# Designing a minibinder against a TatD family hydrolase

A valine on a helix of the target, a TatD family hydrolase from Bacillales, marked this binding site: hydrophobic side chains from neighbouring binder strands gathered around it. Nearby, target strands offered backbone hydrogen bonds to the 67-residue minibinder.

Target sequence: MLKDGMTYMHEHTTIDLSKVKNNEDCKLDVFPETVREFKSLYEKGVRNIVDVTNIGMGRNITYVQKVAKETGINIVFSTGFYQDSFYPIHVFRESKEKLAERMIMEIVEGIRGTDANAEVIGEIGTSYNKWTETEQKVFEAVVVAHKQTKKPISTHTSIGTLGHEQVEFLKT

Starting binder sequence: MRAEVILYDNGAIFLTRDHVLVFSTSEEDPTARVYREGDLLHVRFGDKEYVLDQRTGVLTIRTLPRR

Computed backbone of the complex, before any changes:
């Protein structure tokens, strides 16, 4: 759950979450630096960080939980599917109802193999100046999961494109 | 790049340069409101107040007292 306080909602506001997302083998080399940086954020008043790494982006719950434990920051996890180029193959094959069920299960039951529940639906995105058919299906599934769980949605707009279109879609 | 907020029956949407953020309540909130104070965008919606610092993208969340 997001607590009261200062919240970093996305990786561009928390460069260390980008390092955590990029390479599992290299994460061990940067762990002490990540902890130092997040402790500094805590001292500046940050209480929540949303890890927007989701299904198909190399999500590493155990690593991030160690960072949270060492720093005292409430790091919340996300569920969802980022964008077309990152989708696991089953996303193309499955119905929006099945994709929604997968996200709801991670929120309600927990992320398989961990003791963590997803608290944010995201980051989901659109491609630069293109909203692919599969990305639209993912957004539809996200609306279903959001309405059922009331968990926040976080999107990404590629180079600032399609933001208003995303808003109009999500209002329904 | 100024952030925008769209209020609708049971939701609040923040549109920023790179992101859309959606928060919802179970019930409509007719008292929901938005106001700006310099670089800070204040949104009261549901049982929360959200304050977005448009310079940094940092969101401050406060739980409002129950009535």
């Amino acid at each position: 759950m997001l607590k009261d306080g200062m919240t970093y909602m996305h990786e561009h506001t928390t460069i260390d979450l980008s390092k955590v997302k990029n390479n599992e083998d290299c994460k061990l080399d940067v762990f002490p630096e990540t902890v130092r940086e997040f402790k500094s954020l805590y001292e500046k008043g940050v209480r929540n960080i949303v890890d927007v790494t989701n299904i198909g982006m190399g999500r590493n719950i155990t690593y991030v939980q160690k960072v949270a434990k060492e720093t005292g920051i409430n790091i919340v996890f996300s569920t969802g599917f980022y964008q077309d180029s990152f989708y696991p193959i089953h996303v193309f094959r499955e119905s929006k109802e099945k994709l929604a069920e997968r996200m709801i299960m991670e929120i309600v039951e927990g992320i398989r193999g961990t003791d963590a529940n997803a608290e944010v639906i995201g980051e989901i995105g659109t491609s630069y100046n293109k909203w692919t058919e599969t990305e639209q299906k993912v957004f539809e599934a996200v609306v279903v999961a959001h309405k059922q769980t009331k968990k926040p949605i976080s999107t990404h707009t590629s180079i600032g494109t399609l933001g208003h279109e995303q808003v109009e879609f999500l209002k329904t | 790049m100024r952030a925008e907020v769209i209020l609708y029956d049971n939701g609040a949407i923040f549109l920023t340069r790179d992101h859309v953020l959606v928060f919802s309540t179970s019930e409509e909130d007719p008292t929901a409101r938005v106001y700006r104070e310099g670089d800070l965008l204040h949104v009261r919606f549901g049982d929360k107040e959200y304050v977005l610092d448009q310079r940094t993208g940092v969101l401050t969340i406060r739980t409002l007292p129950r009535r």

All structures and binding effects described here were computed with a model, not measured. Each variant was made from the best design so far, called the reference, and compared with it. Substitutions always refer to the binder.

In the starting design, binder strand 3 paired with the target backbone at I153 and T155, and binder strand 7 did so at target G5 and T7. Binder I6, I13, L15 and V20 surrounded the helical valine, target V167.

## 1. T25A

T25A left predicted affinity essentially unchanged, and the starting design remained the reference. The binder's loop threonine only grazed target K150, as did the alanine, suggesting that its hydroxyl and methyl groups contributed little.

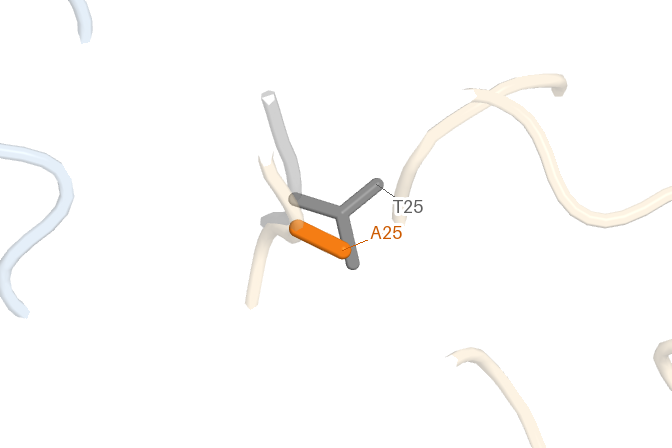
T25A, with no target residue near enough to draw; close-ups show the old side chain in gray, the new one in orange and target residues in blue. Dashes in these pictures mark polar contacts in a single prediction; the text counts only contacts that most of the models share.

## 2. I61Y

With I61Y, the binder was far less likely to bind, by the model. In strand 7, I61 had rested against target L2 and shared a backbone hydrogen bond with target G5. The variant could not be placed reliably, so its contacts were unknown. The larger aromatic ring may not have fitted beside the paired strands.

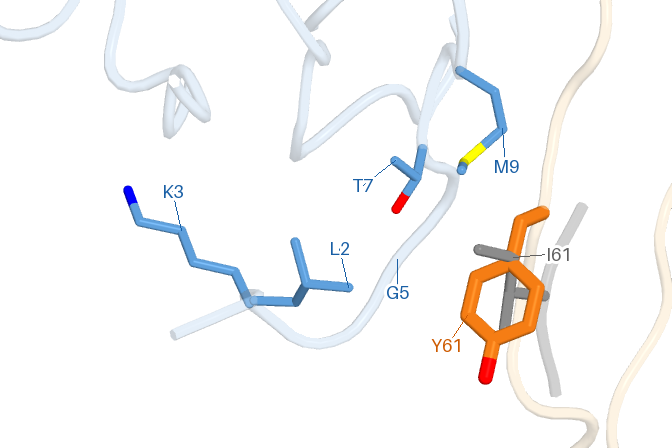
I61Y beside target L2, K3, G5, T7 and M9.

## 3. H19N/I61N

H19N/I61N underperformed the reference in silico by a wide margin. Binder H19, in strand 3, had lain against target H10, hydrogen bonding to it and to the backbone of target T155, while binder I61 had supplied nonpolar contact with target L2. The model found no dependable arrangement for the variant. Asparagine is shorter than histidine and much more polar than isoleucine, so either substitution could have been responsible.

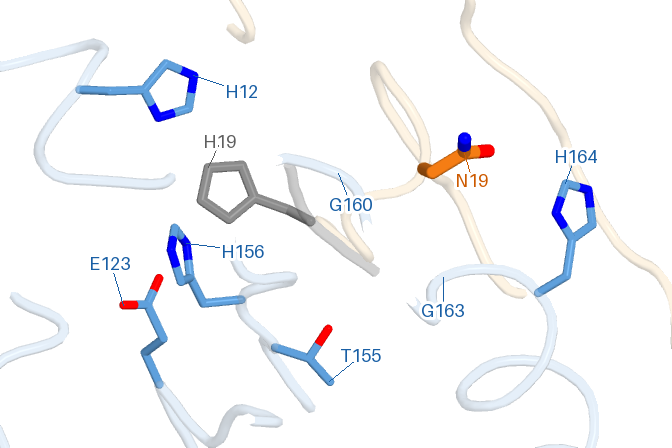
H19N, with the variant laid onto the earlier design's pose, near target residues including H12, E123, T155 and H156.

## 4. I61P

Predicted affinity was far lower with I61P. No trustworthy complex emerged to compare with the isoleucine's contacts at target L2 and G5. Proline lacks an amide hydrogen and restricts the backbone, so it probably disrupted the pairing of binder strand 7 with the target.

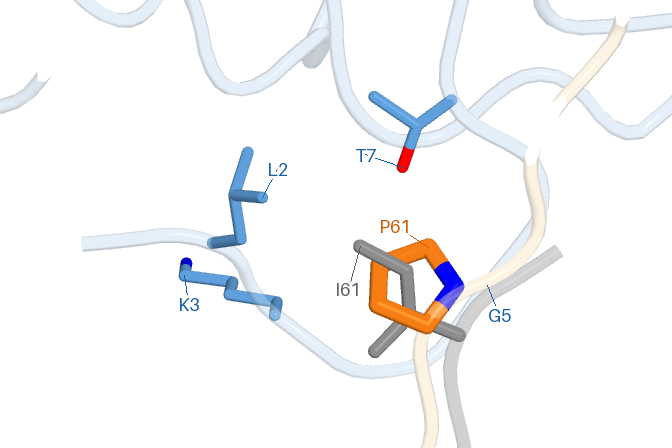
I61P with target L2, K3, G5 and T7.

## 5. L21Q/T63R

The model rated L21Q/T63R much less likely to bind. Binder L21, in strand 3, had touched target M9 and S154, whereas glutamine kept only S154. In strand 7, binder T63 had hydrogen bonded to target D4, and arginine instead formed a salt bridge with D4 and a hydrogen bond to the backbone of target L2.

Other contacts shifted too: binder F23 reached target M9, but binder L59 lost its backbone pairing with target T7, and binder V58 left target M6. Placing a polar amide beside the methionine may have been costly, although the two substitutions were not separated.

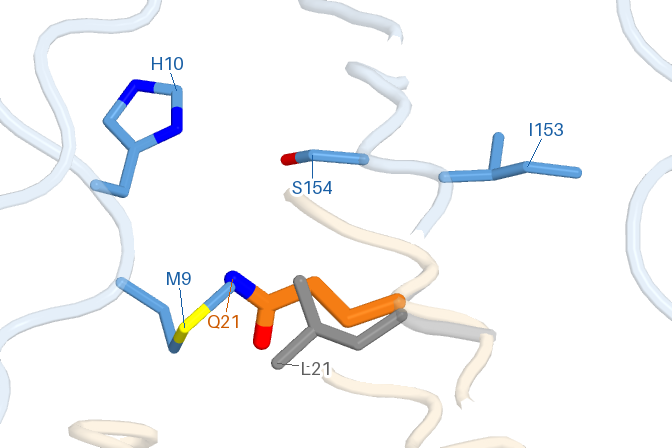
L21Q among target M9, H10, I153 and S154.

## 6. L21K

On its own, L21K gave a far lower predicted affinity. Leucine had sat against target M9 and S154, and with lysine the binder's placement became uncertain. The likely cause was the cost of burying a charge where a nonpolar side chain had been, which would also fit the result with polar glutamine.

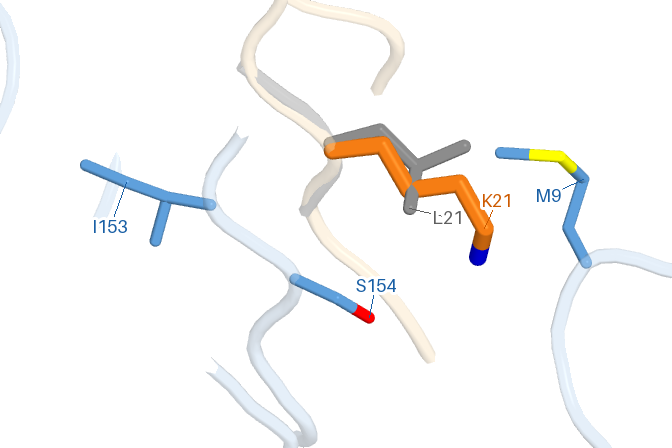
L21K next to target M9, I153 and S154.

## 7. E4P/F23R

E4P/F23R greatly underperformed in silico. Binder E4, in strand 1, had hydrogen bonded to target H164, and binder F23, in strand 3, had covered target P152. The variant yielded no reliable bound structure. Proline could have distorted its strand, and arginine is a poor replacement for an aromatic ring on a nonpolar surface, but the share of each remained unknown.

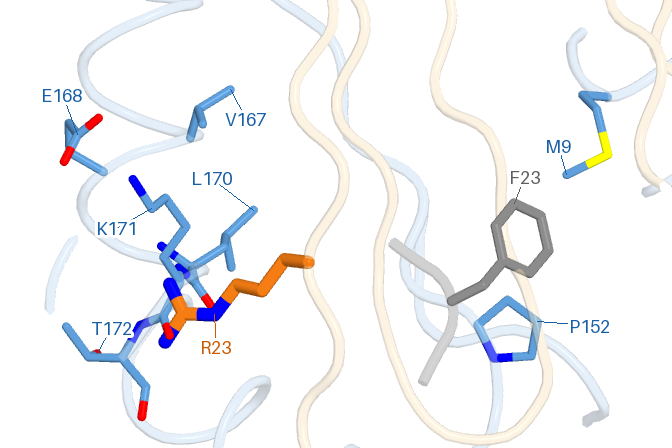
F23R, with the variant laid onto the earlier design's pose, and target residues including M9, P152, V167 and L170.

## 8. D18S/V22F

D18S/V22F was less likely to bind, by the model, so the starting design was still the reference. Serine at binder loop position 18 preserved the backbone hydrogen bonds to target T157. In strand 3, phenylalanine kept the valine's contacts with target I153 and L170 and added target H146, while binder I13 lost touch with L170. The ring may have crowded this patch, though an effect of the serine could not be excluded.

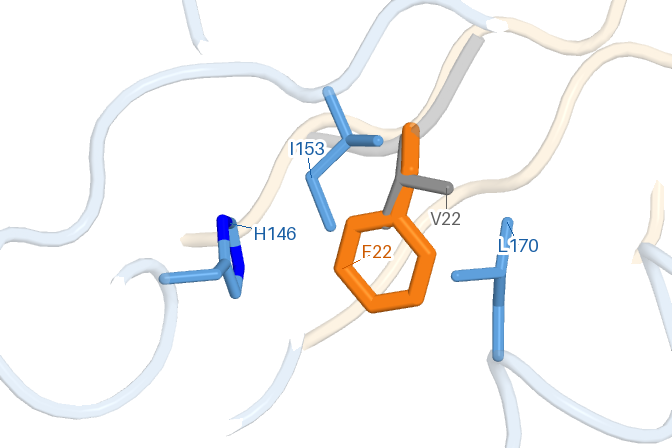
V22F against target H146, I153 and L170.

## 9. D18N

D18N raised predicted affinity and became the new reference. Aspartate and asparagine made the same backbone hydrogen bonds from the binder loop to target T157, so the contacts did not explain the gain. One possibility was that a neutral side chain of similar shape was easier to bring near the target than a charged one.

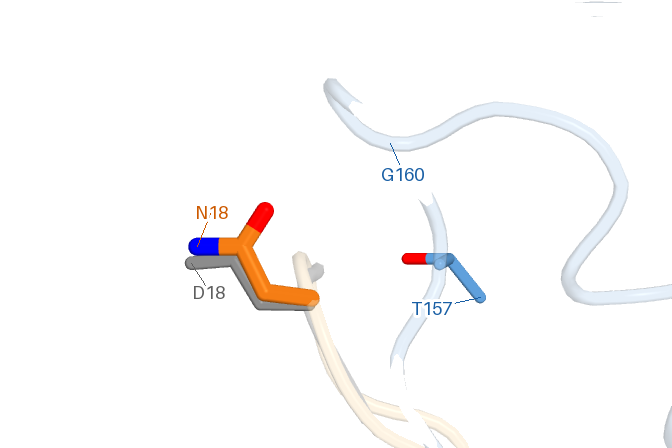
D18N near target T157 and G160.

## 10. H19D/S26E

Adding H19D/S26E made the design far less likely to bind, by the model, and neither substitution was kept. In the reference, binder H19 had nestled against target H10 and hydrogen bonded to target H10, E123 and the T155 backbone. Aspartate retained only the bond to H10, and binder R17 lost its backbone bond to target T157. At binder loop position 26, glutamate made fuller contact with target K150 than serine had.

The lost bonds, and a negative charge introduced near target E123, pointed to H19D as the likelier cause, though it was not tested alone.

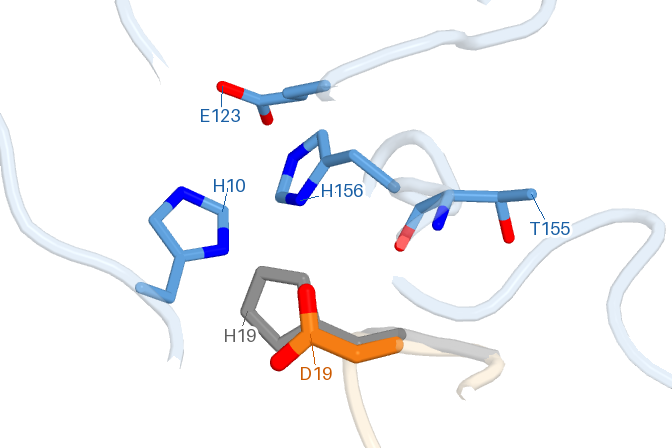
H19D with target H10, E123, T155 and H156.

## 11. T60L

T60L outperformed the reference in silico and was carried forward with D18N. The threonine in binder strand 7 had touched target G5 and M6, while leucine touched only G5. Leucine offers more nonpolar surface, but the contacts gave no clear reason for the improvement.

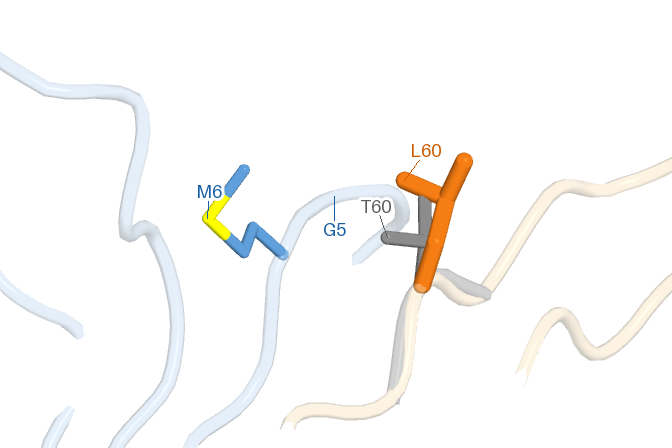
T60L alongside target G5 and M6.

## 12. Y8N/G11Q

Predicted affinity was higher with Y8N/G11Q, and both substitutions entered the reference. Binder Y8, in a loop, had leaned on target K171, whereas asparagine only brushed K171 and T172. Binder G11, in strand 2, had made no lasting contact. Glutamine there lay along target K171 and T172, hydrogen bonding to the backbone of target L170 and T172 and to the T172 side chain.

Meanwhile, binder I6 lost contact with target K171, and binder I13 with target L170. The glutamine's reach to polar groups at the end of the target helix plausibly outweighed these losses, but the gain could be assigned only to the pair.

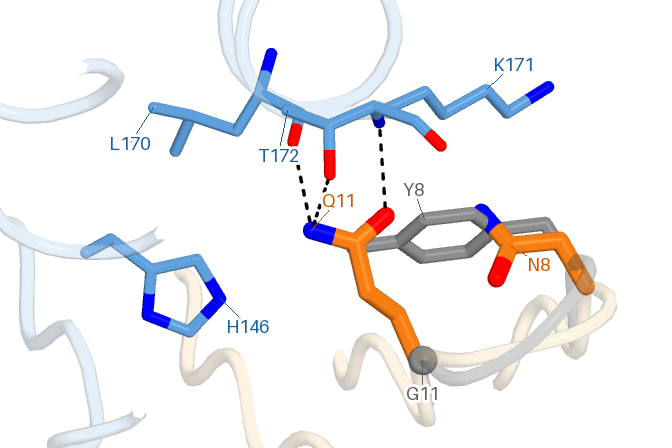
G11Q and Y8N with target H146, L170, K171 and T172.

## 13. L60T

The reversion L60T performed about as well as the reference in silico, so leucine stayed. Threonine kept the contact with target G5 and regained target M6. Leucine's earlier advantage was not evident with Y8N/G11Q present, which argued against a firm need for it at binder position 60.

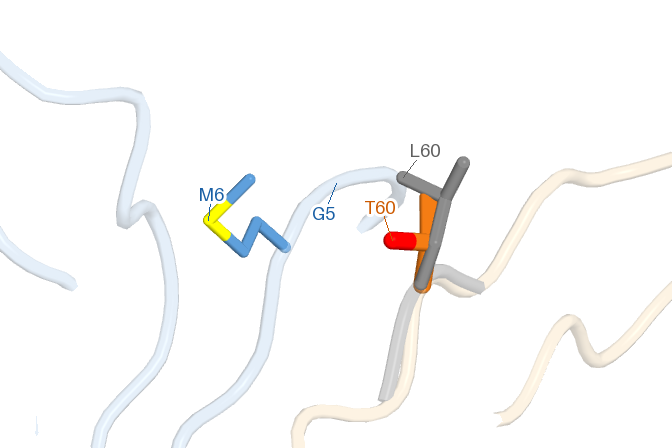
L60T alongside target G5 and M6.

## 14. S24A

By the model, S24A was about as likely to bind as the reference, and it was not adopted. The serine in binder strand 3 had hydrogen bonded to the backbone of target K150, while alanine simply rested against that residue. Either the bond was worth little, as is common where water competes, or the new contact made up for it.

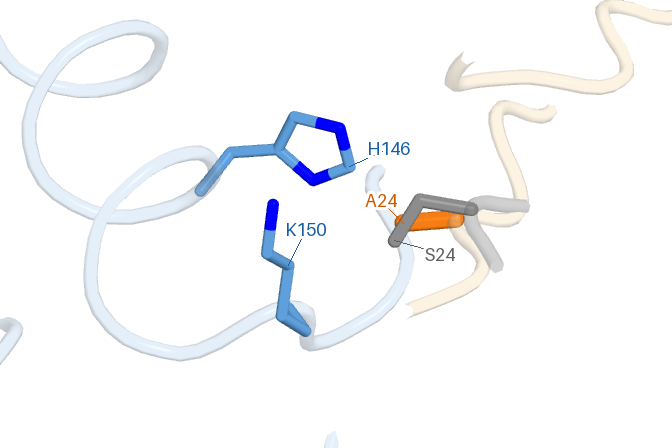
S24A near target H146 and K150.

## 15. S26D

S26D made no appreciable difference to predicted affinity, leaving the reference in place. The binder's loop serine had scarcely reached target K150, and aspartate formed a salt bridge with it. The attraction may only have repaid the cost of taking water from both charges. Tolerance of an acid here also supported H19D as the main problem in H19D/S26E.

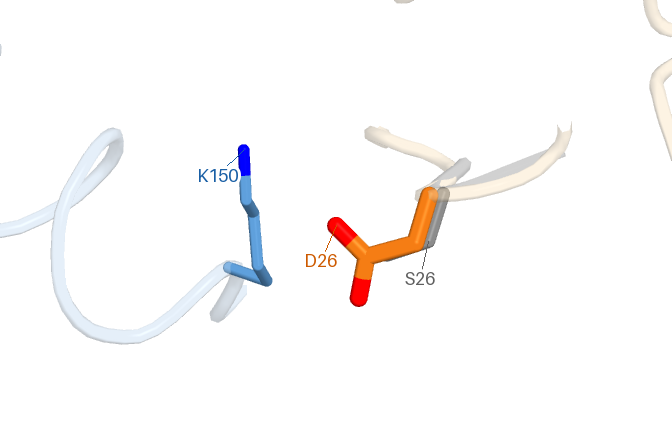
S26D beside target K150.

## 16. R66P

Predicted affinity held level with R66P, which was not carried forward. Neither arginine nor proline made persistent target contact from this loop near the binder's C-terminus. Unlike position 61, it lay outside the paired strand, which probably explained why proline was tolerated.

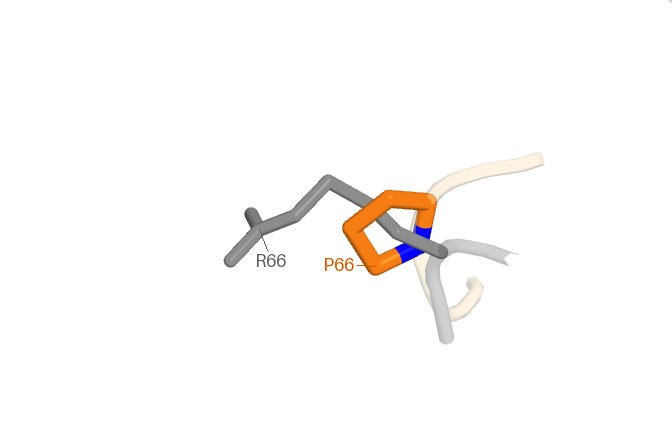
R66P, with no target residue close enough to be drawn.

## 17. V20Y

V20Y underperformed badly in silico and was dropped. Valine in binder strand 3 had fitted against target T155, Q166 and V167. Tyrosine kept those contacts and the backbone pairing with T155, and added a hydrogen bond to the backbone of target G163. However, another bond from its own backbone to T155 disappeared, as did the bond from binder H19 to the T155 backbone. The bulky ring seemed to strain the fit between the target's strand and helix.

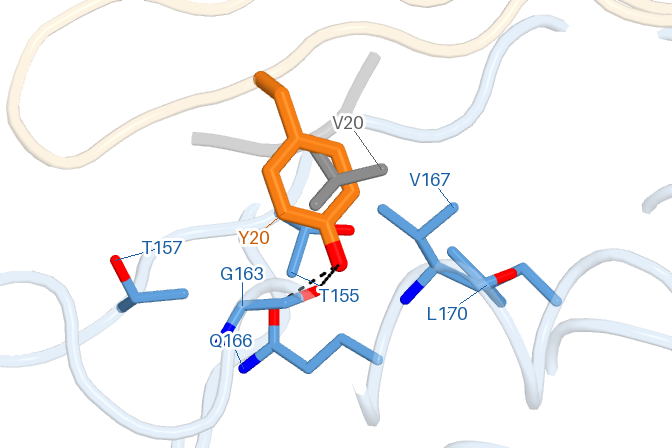
V20Y among target T155, T157, G163, Q166, V167 and L170.

## 18. L21M

L21M roughly matched the reference in predicted affinity, and leucine was retained. Methionine in binder strand 3 kept the leucine's contacts with target M9 and H10 but lost target S154. Set beside the glutamine and lysine variants, this suggested that nonpolar character mattered more here than exact shape.

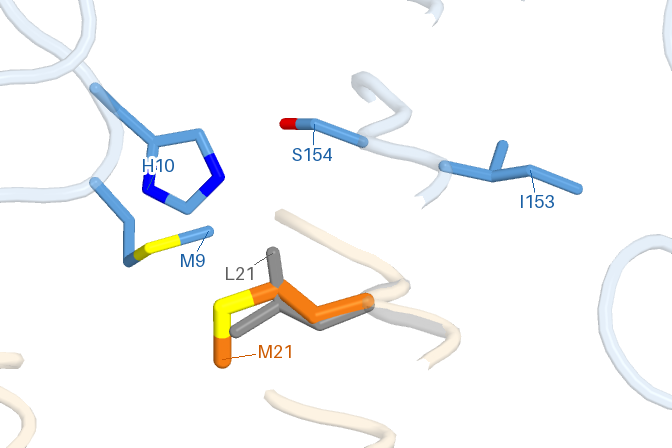
L21M among target M9, H10, I153 and S154.

## The best design and what the target favors

The best design carried Y8N/G11Q/D18N/T60L. Its predicted affinity was far higher than that of the starting design, and its interface was modelled with confidence.

Final binder sequence: MRAEVILNDNQAIFLTRNHVLVFSTSEEDPTARVYREGDLLHVRFGDKEYVLDQRTGVLLIRTLPRR

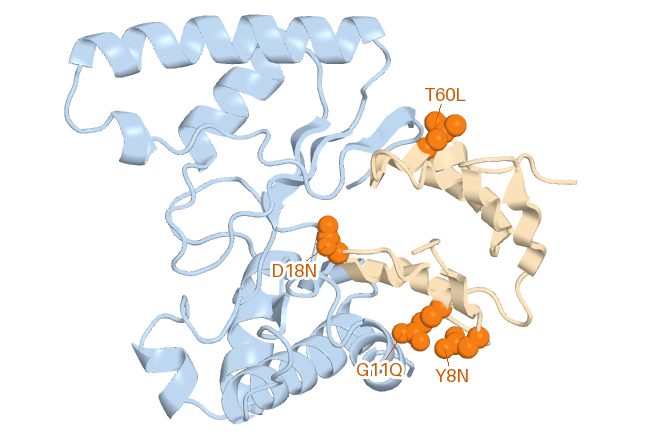
The whole final complex, with the target in pale blue, the binder in pale orange and side chains that differ from the start as orange spheres.

The predictions favored a binder that paired its backbone with both target segments: binder positions 18, 20 and 22 with target T157, T155 and I153, and binder positions 59 and 61 with target T7 and G5. Along these binder strands, they preferred compact valine at 20 and probably 22, leucine or methionine at 21, and isoleucine at 61. Binder H19 and F23 also seemed worth keeping, although they were changed only in pairs. The nonpolar binder residues I6, I13 and L15 covered target V167 and were never varied.

Predicted gains came from neutral asparagine at binder position 18, from glutamine at 11 combined with asparagine at 8, and less consistently from leucine at 60. Single substitutions at binder positions 24, 25, 26 and 66 mattered little, even when one added a salt bridge.

The predictions disfavored tyrosine at binder position 20 or 61, proline at 61 and lysine at 21. With less certainty, they also argued against polar amides at 21 or 61, aspartate at 19 and a large ring at 22.